Designing a nanobody against a bacterial IS5 family transposase

The target is a bacterial IS5 family transposase, or possibly one domain of it: MSRPLVPDALWAVVEPLLPPEPPKPKGGRPRLSDRAALTGILFVLQSGIPWEMLPQEMGCGCGMTCWRRLRDWQEAGVWDRLQHALLDRLGRRNAIDFRRAALDSASVAGKKGGAQTGPNPTDRGKPGSKRHVLTDANGIPLAVRLTAANVHDSMMLEELVDAVPPIRQSWGRPRKRPSKLHADKAYDHRRCRRALTRRSIQPRIARRGVESSAGLGRHRWVVERTLAWFGQFRRLAVRYERRADIHAAFLTLASAIIAWRFVLRWFC

The starting nanobody, numbered sequentially rather than by an antibody scheme, is: QLQLVESGGGLVQAGGSLRLSCTASGSAALAGWFRQGPGKEREFVAVISLSSGSTYYVDSVKGRFTISRDNAKNTLYLQMNSLKSEDTAVYYCAAVSASEPDTQYWGKGTRVTVSS

A model of the two together, with the target as the first chain:
């Protein structure tokens, strides 16, 4: 028997974050349940199928209904709140290691173009996007962002650092700043180092023209591992969405599911 | 389950070369090499991103070791040149499944001994 895509434990986290059901002043058929919609969304994320191929036997309604729910919940901030709620669960158990964070990006082809696509200089100028990720020392994604492929990595460091939510801990004030941030030579700019030091974060950025004197190698495995974890979601293998907000919804949801898998390993 | 089998270890004189191989039973999302010297903790040596092809090395082996992959054979290689006595260790292949966060698969290791 396969495990359900939305187990009861995950649903218990998601359900209180959802907006109330819109009223139906003229009555009509009940809308697809939120749990069925989430199931359809996760199936598309993991399988990579087009929305119109969502199997009817799953009871998730038509693919367009699930797509609209993904869109609406993205607009309502549901995916960000889900990510934050799961990070809080990890933080209260001291499962997030703030001593060392890592920042990197990976390009993805964007065959249909759209917002936040641009020529990828490492792929003969073909249209693409970048996914930027900041992780803790264990590879837990703390913040993710989407840009066009031609946005230079160094332009995103300050935004990614500031995007880490204040995460609850077992005691004391919530924490959002790591002690050290590791990044490769693409981030070797005075602006990046200043952004970190102004936030009391020790820069561990590799220098151009010098061997990796900051000891980046072992921290590289951790961030590459997290980037590889995003690859398990077939909907993220290539960007199919012309709308950047829809692709970003999938990215944030994937980040939340990765965090959820860490929760399962610590509490189950 | 992903199974990893290393080969190519042995005894070699300082300054010499060895090529390690690691064959995987299936697809991996990330692959790399670690080593554990006598009385030391296991340390990172090299990684190759299987999606981008980018490679990264620990400073002590940079310029001497080269990580590569043969996609057709599902095999990872570590070419070790200009070997030094401090390279003596058990070398482990490591790989990551995209579906299990914080889970890494390890081979049983292959011993490399560098003598003067």
């Amino acid at each position: 028997m396969s495990r359900p895509l939305v187990p009861d434990a995950l649903w218990a986290v998601v359900e209180p974050l959802l907006p109330p059901e819109p009223p139906k002043p003229k009555g009509g058929r009940p809308r697809l349940s939120d749990r069925a919609a989430l199931t359809g969304i996760l199936f598309v994320l993991q399988s990579g199928i087009p929305w119109e191929m969502l199997p009817q036997e799953m009871g998730c309604g038509c693919g367009m209904t699930c797509w609209r729910r993904l869109r609406d919940w993205q607009e309502a901030g549901v995916w960000d709140r889900l990510q934050h709620a799961l990070l809080d669960r990890l933080g209260r158990r001291n499962a997030i290691d703030f001593r060392r964070a890592a920042l990197d990006s990976a390009s993805v082809a964007g065959k249909k173009g759209g917002a936040q696509t641009g020529p990828n200089p490492t792929d003969r100028g073909k249209p693409g996007s970048k996914r930027h990720v900041l992780t803790d020392a264990n590879g837990i994604p703390l913040a993710v962002r989407l840009t066009a492929a031609n946005v230079h990595d160094s332009m995103m460091l300050e935004e990614l650092v500031d995007a880490v939510p204040p995460i609850r801990q077992s005691w004391g004030r919530p924490r959002k700043r790591p002690s050290k941030l590791h990044a490769d030579k693409a981030y070797d700019h005075r602006r990046c180092r200043r952004a970190l030091t102004r936030r009391s974060i020790q820069p561990r950025i590799a220098r151009r023209g010098v061997e990796s004197s900051a000891g980046l190698g072992r921290h590289r495995w951790v961030v590459e591992r997290t980037l590889a974890w995003f690859g398990q979601f077939r909907r993220l293998a290539v960007r199919y969405e012309r709308r950047a907000d829809i692709h970003a919804a999938f990215l944030t949801l994937a980040s939340a599911i990765i965090a959820w898998r860490f929760v399962l390993r610590w509490f189950c | 389950q992903l199974q990893l089998v290393e080969s190519g270890g042995g005894l070699v004189q300082a300054g010499g070369s060895l090529r390690l191989s690691c064959t995987a039973s299936g697809s991996a999302a990330l692959a790399g090499w670690f080593r554990q010297g006598p009385g030391k903790e296991r340390e990172f040596v090299a990684v190759i991103s299987l999606s981008s092809g980018s490679t990264y090395y620990v400073d002590s082996v940079k310029g001497r070791f080269t990580i590569s992959r043969d996609n057709a054979k599902n095999t990872l290689y570590l070419q070790m040149n200009s070997l030094k006595s401090e390279d003596t260790a058990v070398y482990y292949c490591a790989a990551v499944s995209a579906s299990e966060p914080d889970t890494q698969y390890w081979g049983k290791g292959t011993r490399v001994t560098v003598s003067s």

Every structure and binding outcome here is a computer prediction, and none comes from an experiment.

Does Ala29→Leu make the nanobody less effective at binding? No, it is predicted to be far more effective. Alanine only grazes the target's Ala228, whereas leucine rests against both Ala228 and Gln232, probably filling spare room along that helix. Elsewhere, the binder's Asp102 gains contact with the target's Trp229 and a salt bridge to Arg261, which loses its contact with the binder's Pro101. This design becomes the incumbent, the best so far and the base for further mutations.

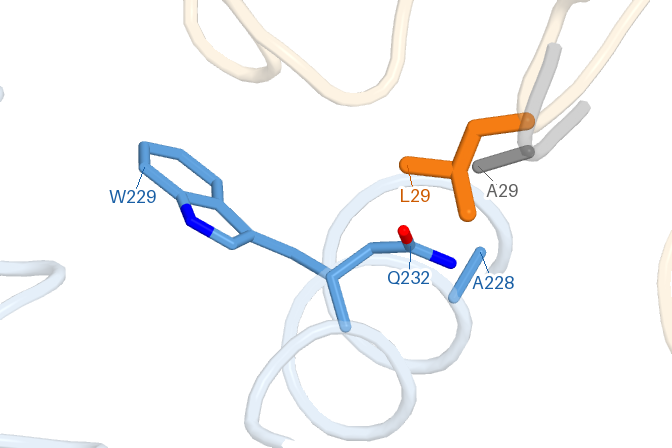
Ala29→Leu, with the old side chain gray, the new one orange, and target residues Ala228, Trp229 and Gln232 blue. Only one of the repeated predictions is pictured each time, with dashes for its possible hydrogen bonds; a bond that most other predictions lack is treated as absent in the text.

Before Ala95→Thr goes on the order sheet, does it hurt binding? Yes, predicted binding suffers badly. Ala95 hardly reaches the target's Trp221, yet threonine leaves the nanobody without a reliable bound position. A larger side chain may disturb the binder's own structure here.

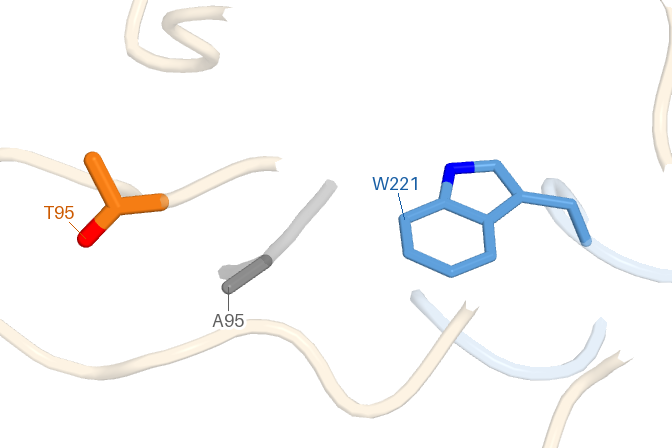
Ala95→Thr overlaid on the incumbent's pose, near the target's Trp221.

Would Pro101→Val make the binder better? Probably not; it looks far worse in the prediction. Proline lies against the target's Trp229, and no convincing complex forms with valine. Both are nonpolar, so the cause may be valine's branched shape or a change in the loop's conformation.

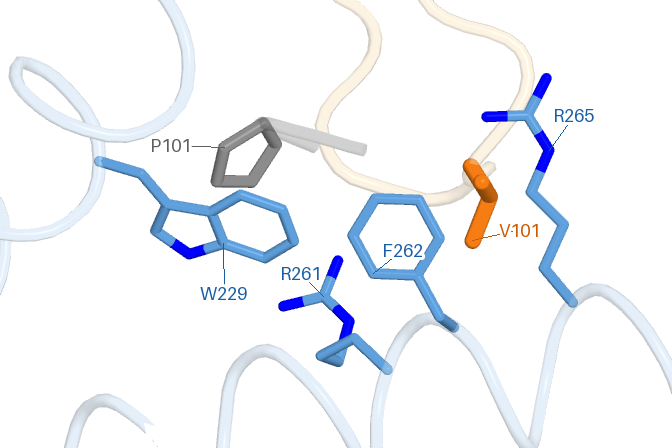
Pro101→Val overlaid on the incumbent's pose, with the target's Trp229, Arg261, Phe262 and Arg265.

Which way does predicted affinity move with Gln104→Tyr? Sharply downward. Glutamine touches the target's Trp221 and hydrogen bonds to both Trp221 and Arg225. The tyrosine design has no dependable pose, perhaps because a bulky ring cannot reproduce those bonds in the same space.

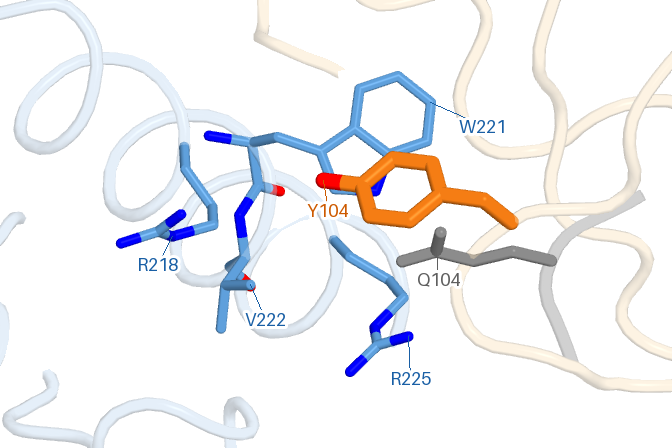
Gln104→Tyr overlaid on the incumbent's pose, with the target's Arg218, Trp221, Val222 and Arg225.

Good or bad for binding: Ser99→Tyr? Very bad, by prediction. Serine has no consistent partner on the target, and the tyrosine design cannot be placed with confidence. The contacts do not explain this loss.

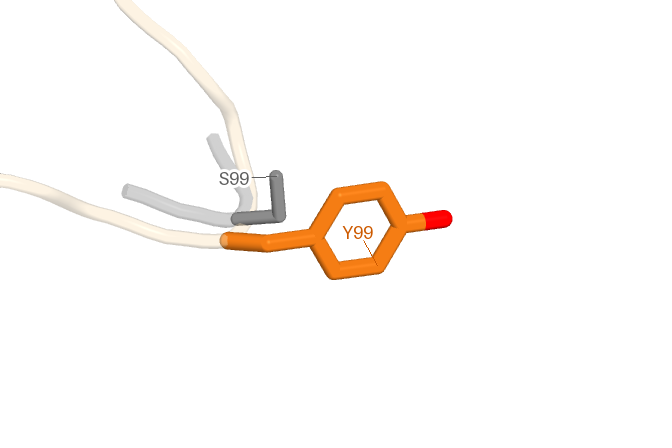
Ser99→Tyr overlaid on the incumbent's pose, with no target residue close enough to draw.

Does Ala95→Arg render the binder less effective? Yes, it is expected to be much less effective. A long, charged side chain replaces an alanine that just brushes the target's Trp221, and no trustworthy pose emerges. Together with the threonine result, this suggests there is little room here.

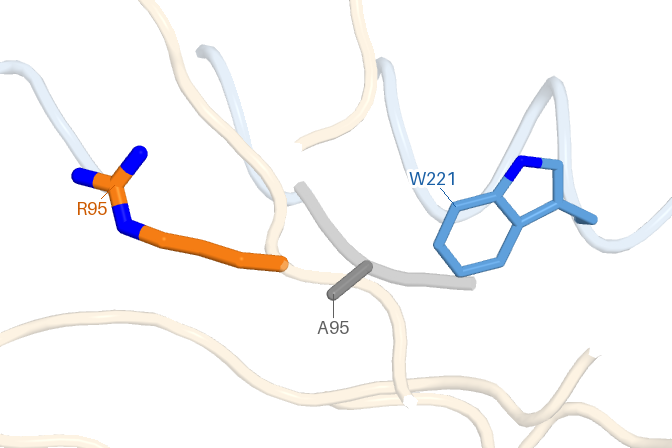
Ala95→Arg near the target's Trp221.

Before we order Asp102→Glu, does it hurt binding? No, it is predicted to help. Glutamate keeps aspartate's contacts with the target: packing against Trp229, a salt bridge to Arg261 and a backbone hydrogen bond with Arg265. Its extra carbon seems to let it lean on Phe262 and Arg265 too. The binder's Ser99 and Pro101 also gain backbone hydrogen bonds with the target's Arg261 and Arg225, respectively. Glu102 is carried forward.

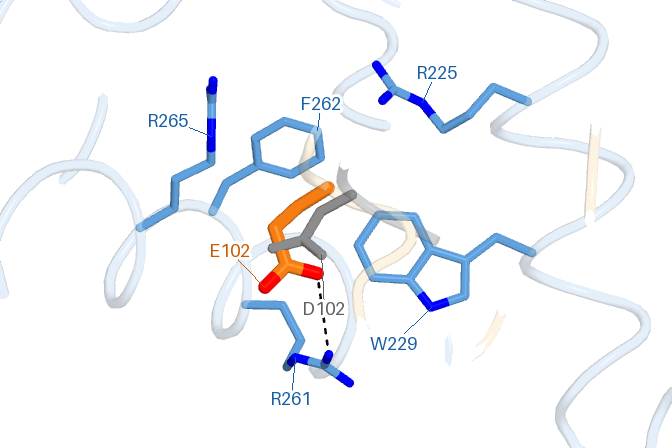
Asp102→Glu among the target's Arg225, Trp229, Arg261, Phe262 and Arg265.

Would Gln104→Glu improve the binder? Probably, yes; computed binding is better. In the current incumbent, glutamine merely rests on the target's Trp221, while glutamate also hydrogen bonds to it. The carboxylate has nearly the same shape and may be a better acceptor for the tryptophan's ring NH. Glu104 joins the incumbent.

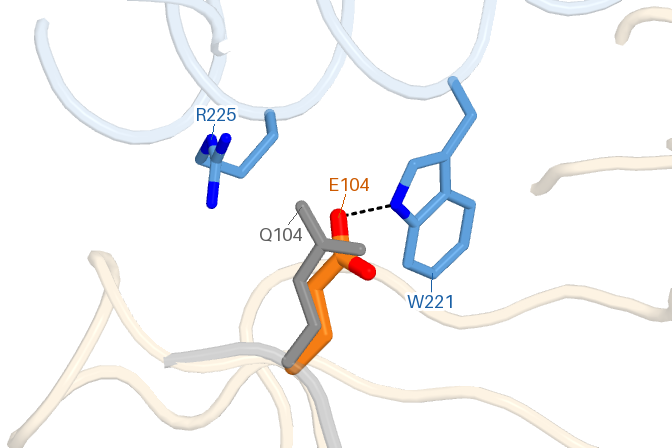
Gln104→Glu beside the target's Trp221 and Arg225.

Where does modelled affinity go with Leu30→Asp/Ala31→Val/Ala95→Leu/Glu102→Arg? Steeply downward, with no credible complex. Leu30 had covered the target's Trp221, Glu224 and Arg225, both alanines had skimmed Trp221, and Glu102 had paired with the target's Arg261. Charging a nonpolar contact, enlarging small residues and reversing a charge could each do harm, but their effects cannot be separated.

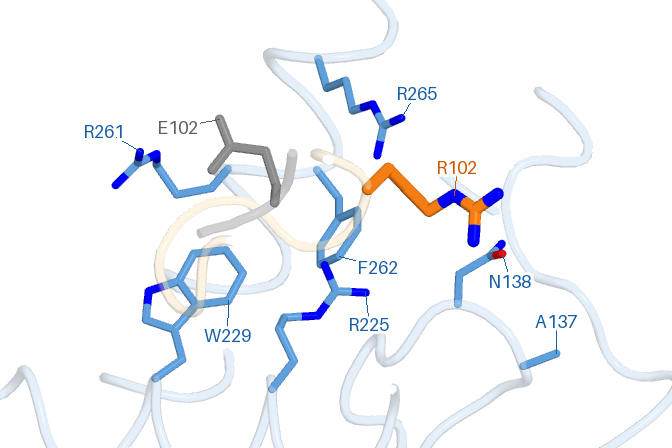
Glu102→Arg overlaid on the incumbent's pose, with target residues including Arg225, Arg261 and Arg265.

Is Tyr56→Phe/Ala94→Tyr/Val96→Lys/Glu102→Gly good or bad for binding? Very bad in the prediction, which finds no reliable pose. In the incumbent, Tyr56 meets the target's Arg220 and Glu224, Ala94 its Trp221, and Val96 its Arg225. Tyr94 may crowd the tryptophan, Lys96 may repel Arg225, and Gly102 cannot keep the salt bridge to Arg261. No single mutation can be blamed.

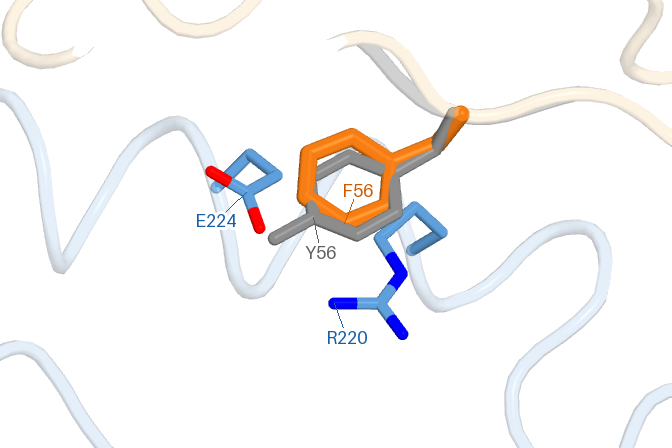
Tyr56→Phe overlaid on the incumbent's pose, beside the target's Arg220 and Glu224.

Does Pro101→Phe leave the binder less effective? Yes, its predicted binding is weaker. Proline touches only the target's Trp229, while phenylalanine also reaches Ile258, Arg261 and Phe262. However, Arg261 loses its bonds to the binder's Ser99 and Glu102, and the binder's Phe44 comes off the target's Trp221. Those losses may outweigh the added packing.

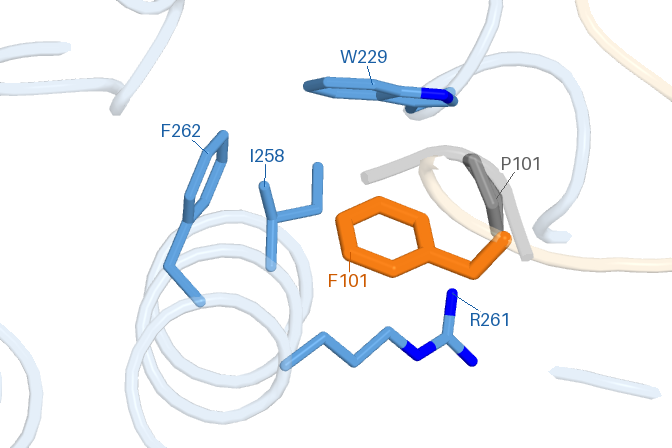
Pro101→Phe with the target's Trp229, Ile258, Arg261 and Phe262.

If Tyr56→Arg goes on the order sheet, will binding suffer? No, it is predicted to be essentially neutral. Tyrosine lies against the target's Arg220 and Glu224. Arginine forms a salt bridge with Glu224 but also sits against the positive Arg220, so attraction and repulsion may cancel. The incumbent stays.

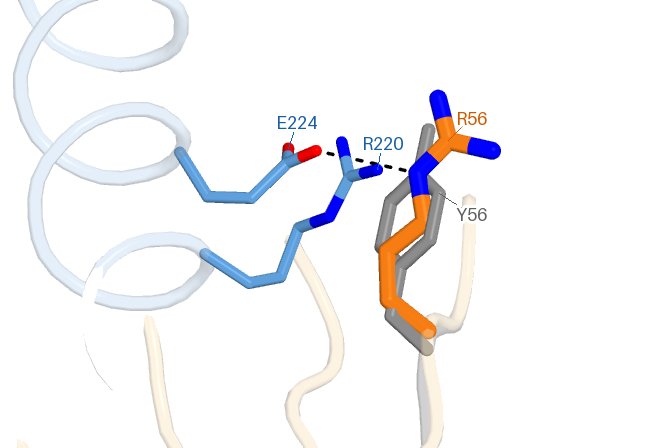
Tyr56→Arg beside the target's Arg220 and Glu224.

Would Glu102→Asp make a better binder? Probably not; the modelled result is far worse. The shorter side chain loses the salt bridge to the target's Arg261 and the packing on Phe262, and scarcely reaches Trp229 and Arg265. The binder's Leu29 and Ser99 lose contacts with Ala228 and Arg261, respectively. A new backbone hydrogen bond between its Pro101 and the target's Trp229 apparently cannot compensate.

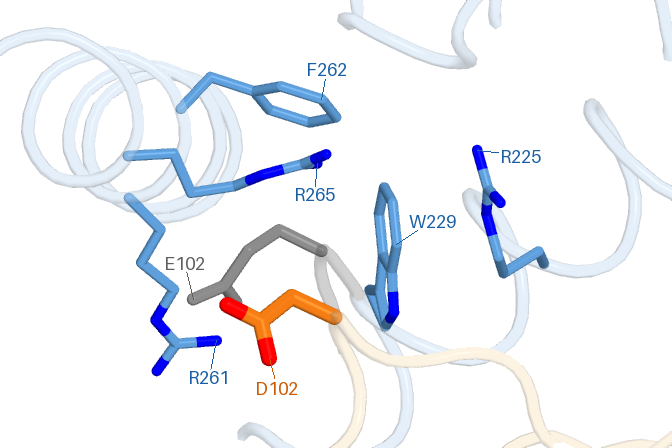
Glu102→Asp among the target's Arg225, Trp229, Arg261, Phe262 and Arg265.

Which direction does predicted affinity take with Ser49→Asn/Tyr56→Arg/Pro101→Phe/Glu102→Asp? Upward. Arg56 now forms salt bridges with the target's Asp104, Asp184 and Glu224. Phe101 spreads across the target's Trp229, Ile258, Arg261 and Phe262, while Asp102 pairs with Arg225 and Arg265 in place of Arg261. Asn49, like serine, only grazes the target's Ala228. The binder's Asp59 and Ala98 gain bonds to the target's Lys185 and Gln232, although Leu29 and Ser99 lose their contacts with Ala228 and Arg261.

Three of these mutations are neutral or harmful alone, so context evidently matters. Perhaps the shorter acid suits a loop in which phenylalanine occupies the space by Arg261, but no mutation earns individual credit. All four enter the incumbent.

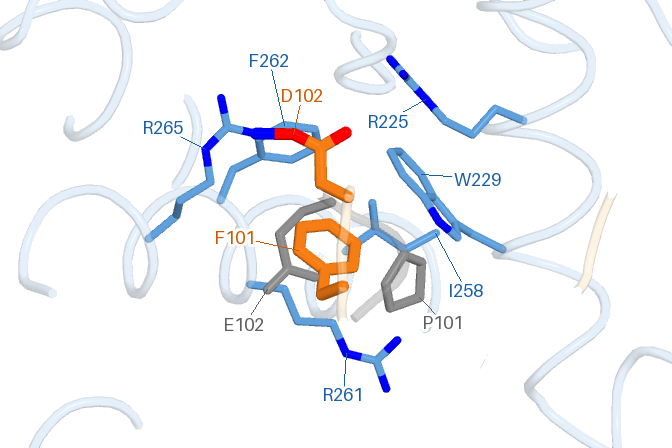
Glu102→Asp and Pro101→Phe with the target's Arg225, Trp229, Ile258, Arg261, Phe262 and Arg265.

Good or bad for binding: Leu29→Phe? Very bad, as computed. Leucine now touches only the target's Gln232, and phenylalanine adds Ala228 and Trp229. Meanwhile, Gln232 trades its backbone hydrogen bond with the binder's Ala98 for a hydrogen bond with Ser51. The ring may displace the neighboring loop, though the contacts do not clearly account for so large a loss.

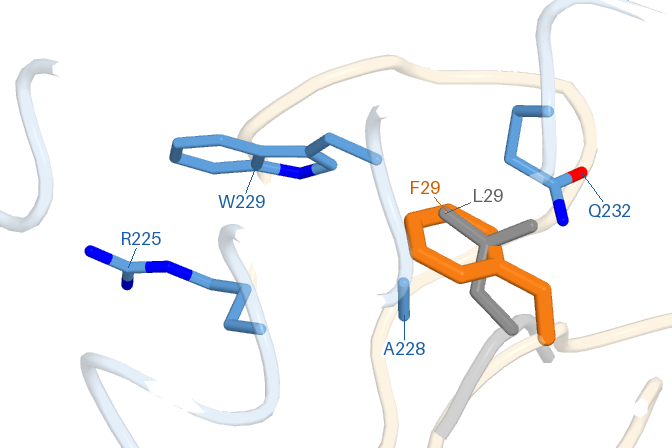
Leu29→Phe with the target's Arg225, Ala228, Trp229 and Gln232.

Does Arg56→Gln render the binder less effective? No, it is predicted to be about equally effective. Glutamine gives up arginine's salt bridges and simply rests on the target's Glu224. Relief from repulsion by Arg220, plus a new salt bridge from the binder's Glu104 to the target's Arg218, may make up the difference. The incumbent keeps Arg56.

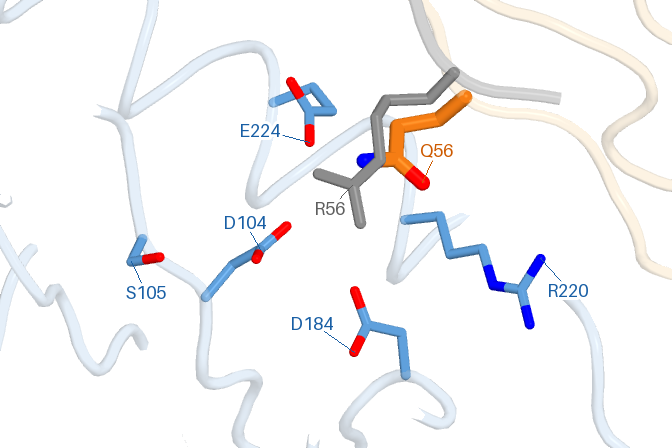
Arg56→Gln with the target's Asp104, Ser105, Asp184, Arg220 and Glu224.

Before we order Arg56→Tyr/Val96→Glu/Phe101→Pro/Glu104→Gln, does it hurt binding? Yes, predicted binding suffers greatly. Glu96 keeps valine's packing on the target's Trp221 and Arg225 and adds a hydrogen bond and a salt bridge to them, but Gln104 loses those same bonds. Tyr56 drops arginine's salt bridges, and Pro101 gives up the target's Ile258 while gaining a backbone bond with Arg265. The binder's Phe44, Ala98 and Asp102 also lose contacts, while its Asn49 settles against the target's Ala228. The damage cannot be pinned on one mutation.

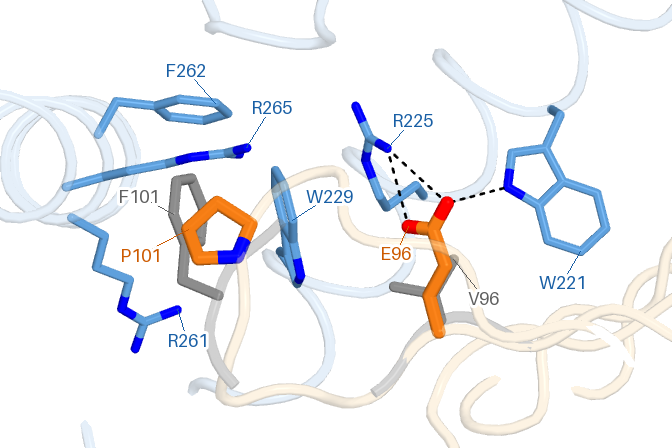
Phe101→Pro and Val96→Glu, with the old binder overlaid on the new pose, near the target's Trp221, Arg225, Trp229 and Arg265.

The best design overall is Ala29→Leu/Ser49→Asn/Tyr56→Arg/Pro101→Phe/Gln104→Glu, with position 102 back at its original aspartate. It has a confidently modelled interface and is predicted to bind far better than the starting nanobody.

Its sequence is: QLQLVESGGGLVQAGGSLRLSCTASGSALLAGWFRQGPGKEREFVAVINLSSGSTRYVDSVKGRFTISRDNAKNTLYLQMNSLKSEDTAVYYCAAVSASEFDTEYWGKGTRVTVSS

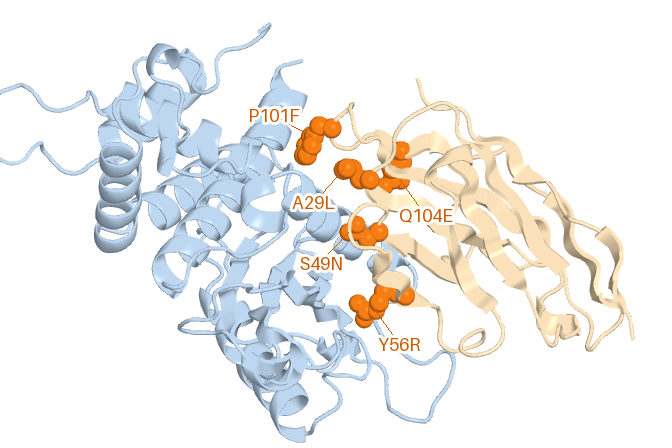
The final complex, with the target pale blue, the binder pale orange and side chains that differ from the start as orange spheres.

The predictions favor a binder that surrounds the target's Trp221 with nonpolar side chains, here Leu30, Phe34, Val47, Ala94 and Val96, and offers it a hydrogen bond from Glu104. They also favor an acid at binder position 102, facing the target's Arg225, Arg261 and Arg265. Glutamate does better beside Pro101, while aspartate works in the combination that sets Phe101 against the target's Trp229, Ile258 and Phe262. At binder position 29, near the target's Gln232, leucine beats both a smaller and a larger side chain. Position 56 is forgiving, accepting tyrosine, arginine or glutamine in the settings tried.

The predictions argue against enlarging the binder's Ala95, putting tyrosine at 99 or 104, or putting valine at 101. They also disfavor the combinations that charge Leu30 or Val96 or remove the acid at 102. Extra packing seems to be a poor bargain when it costs polar bonds that nothing replaces.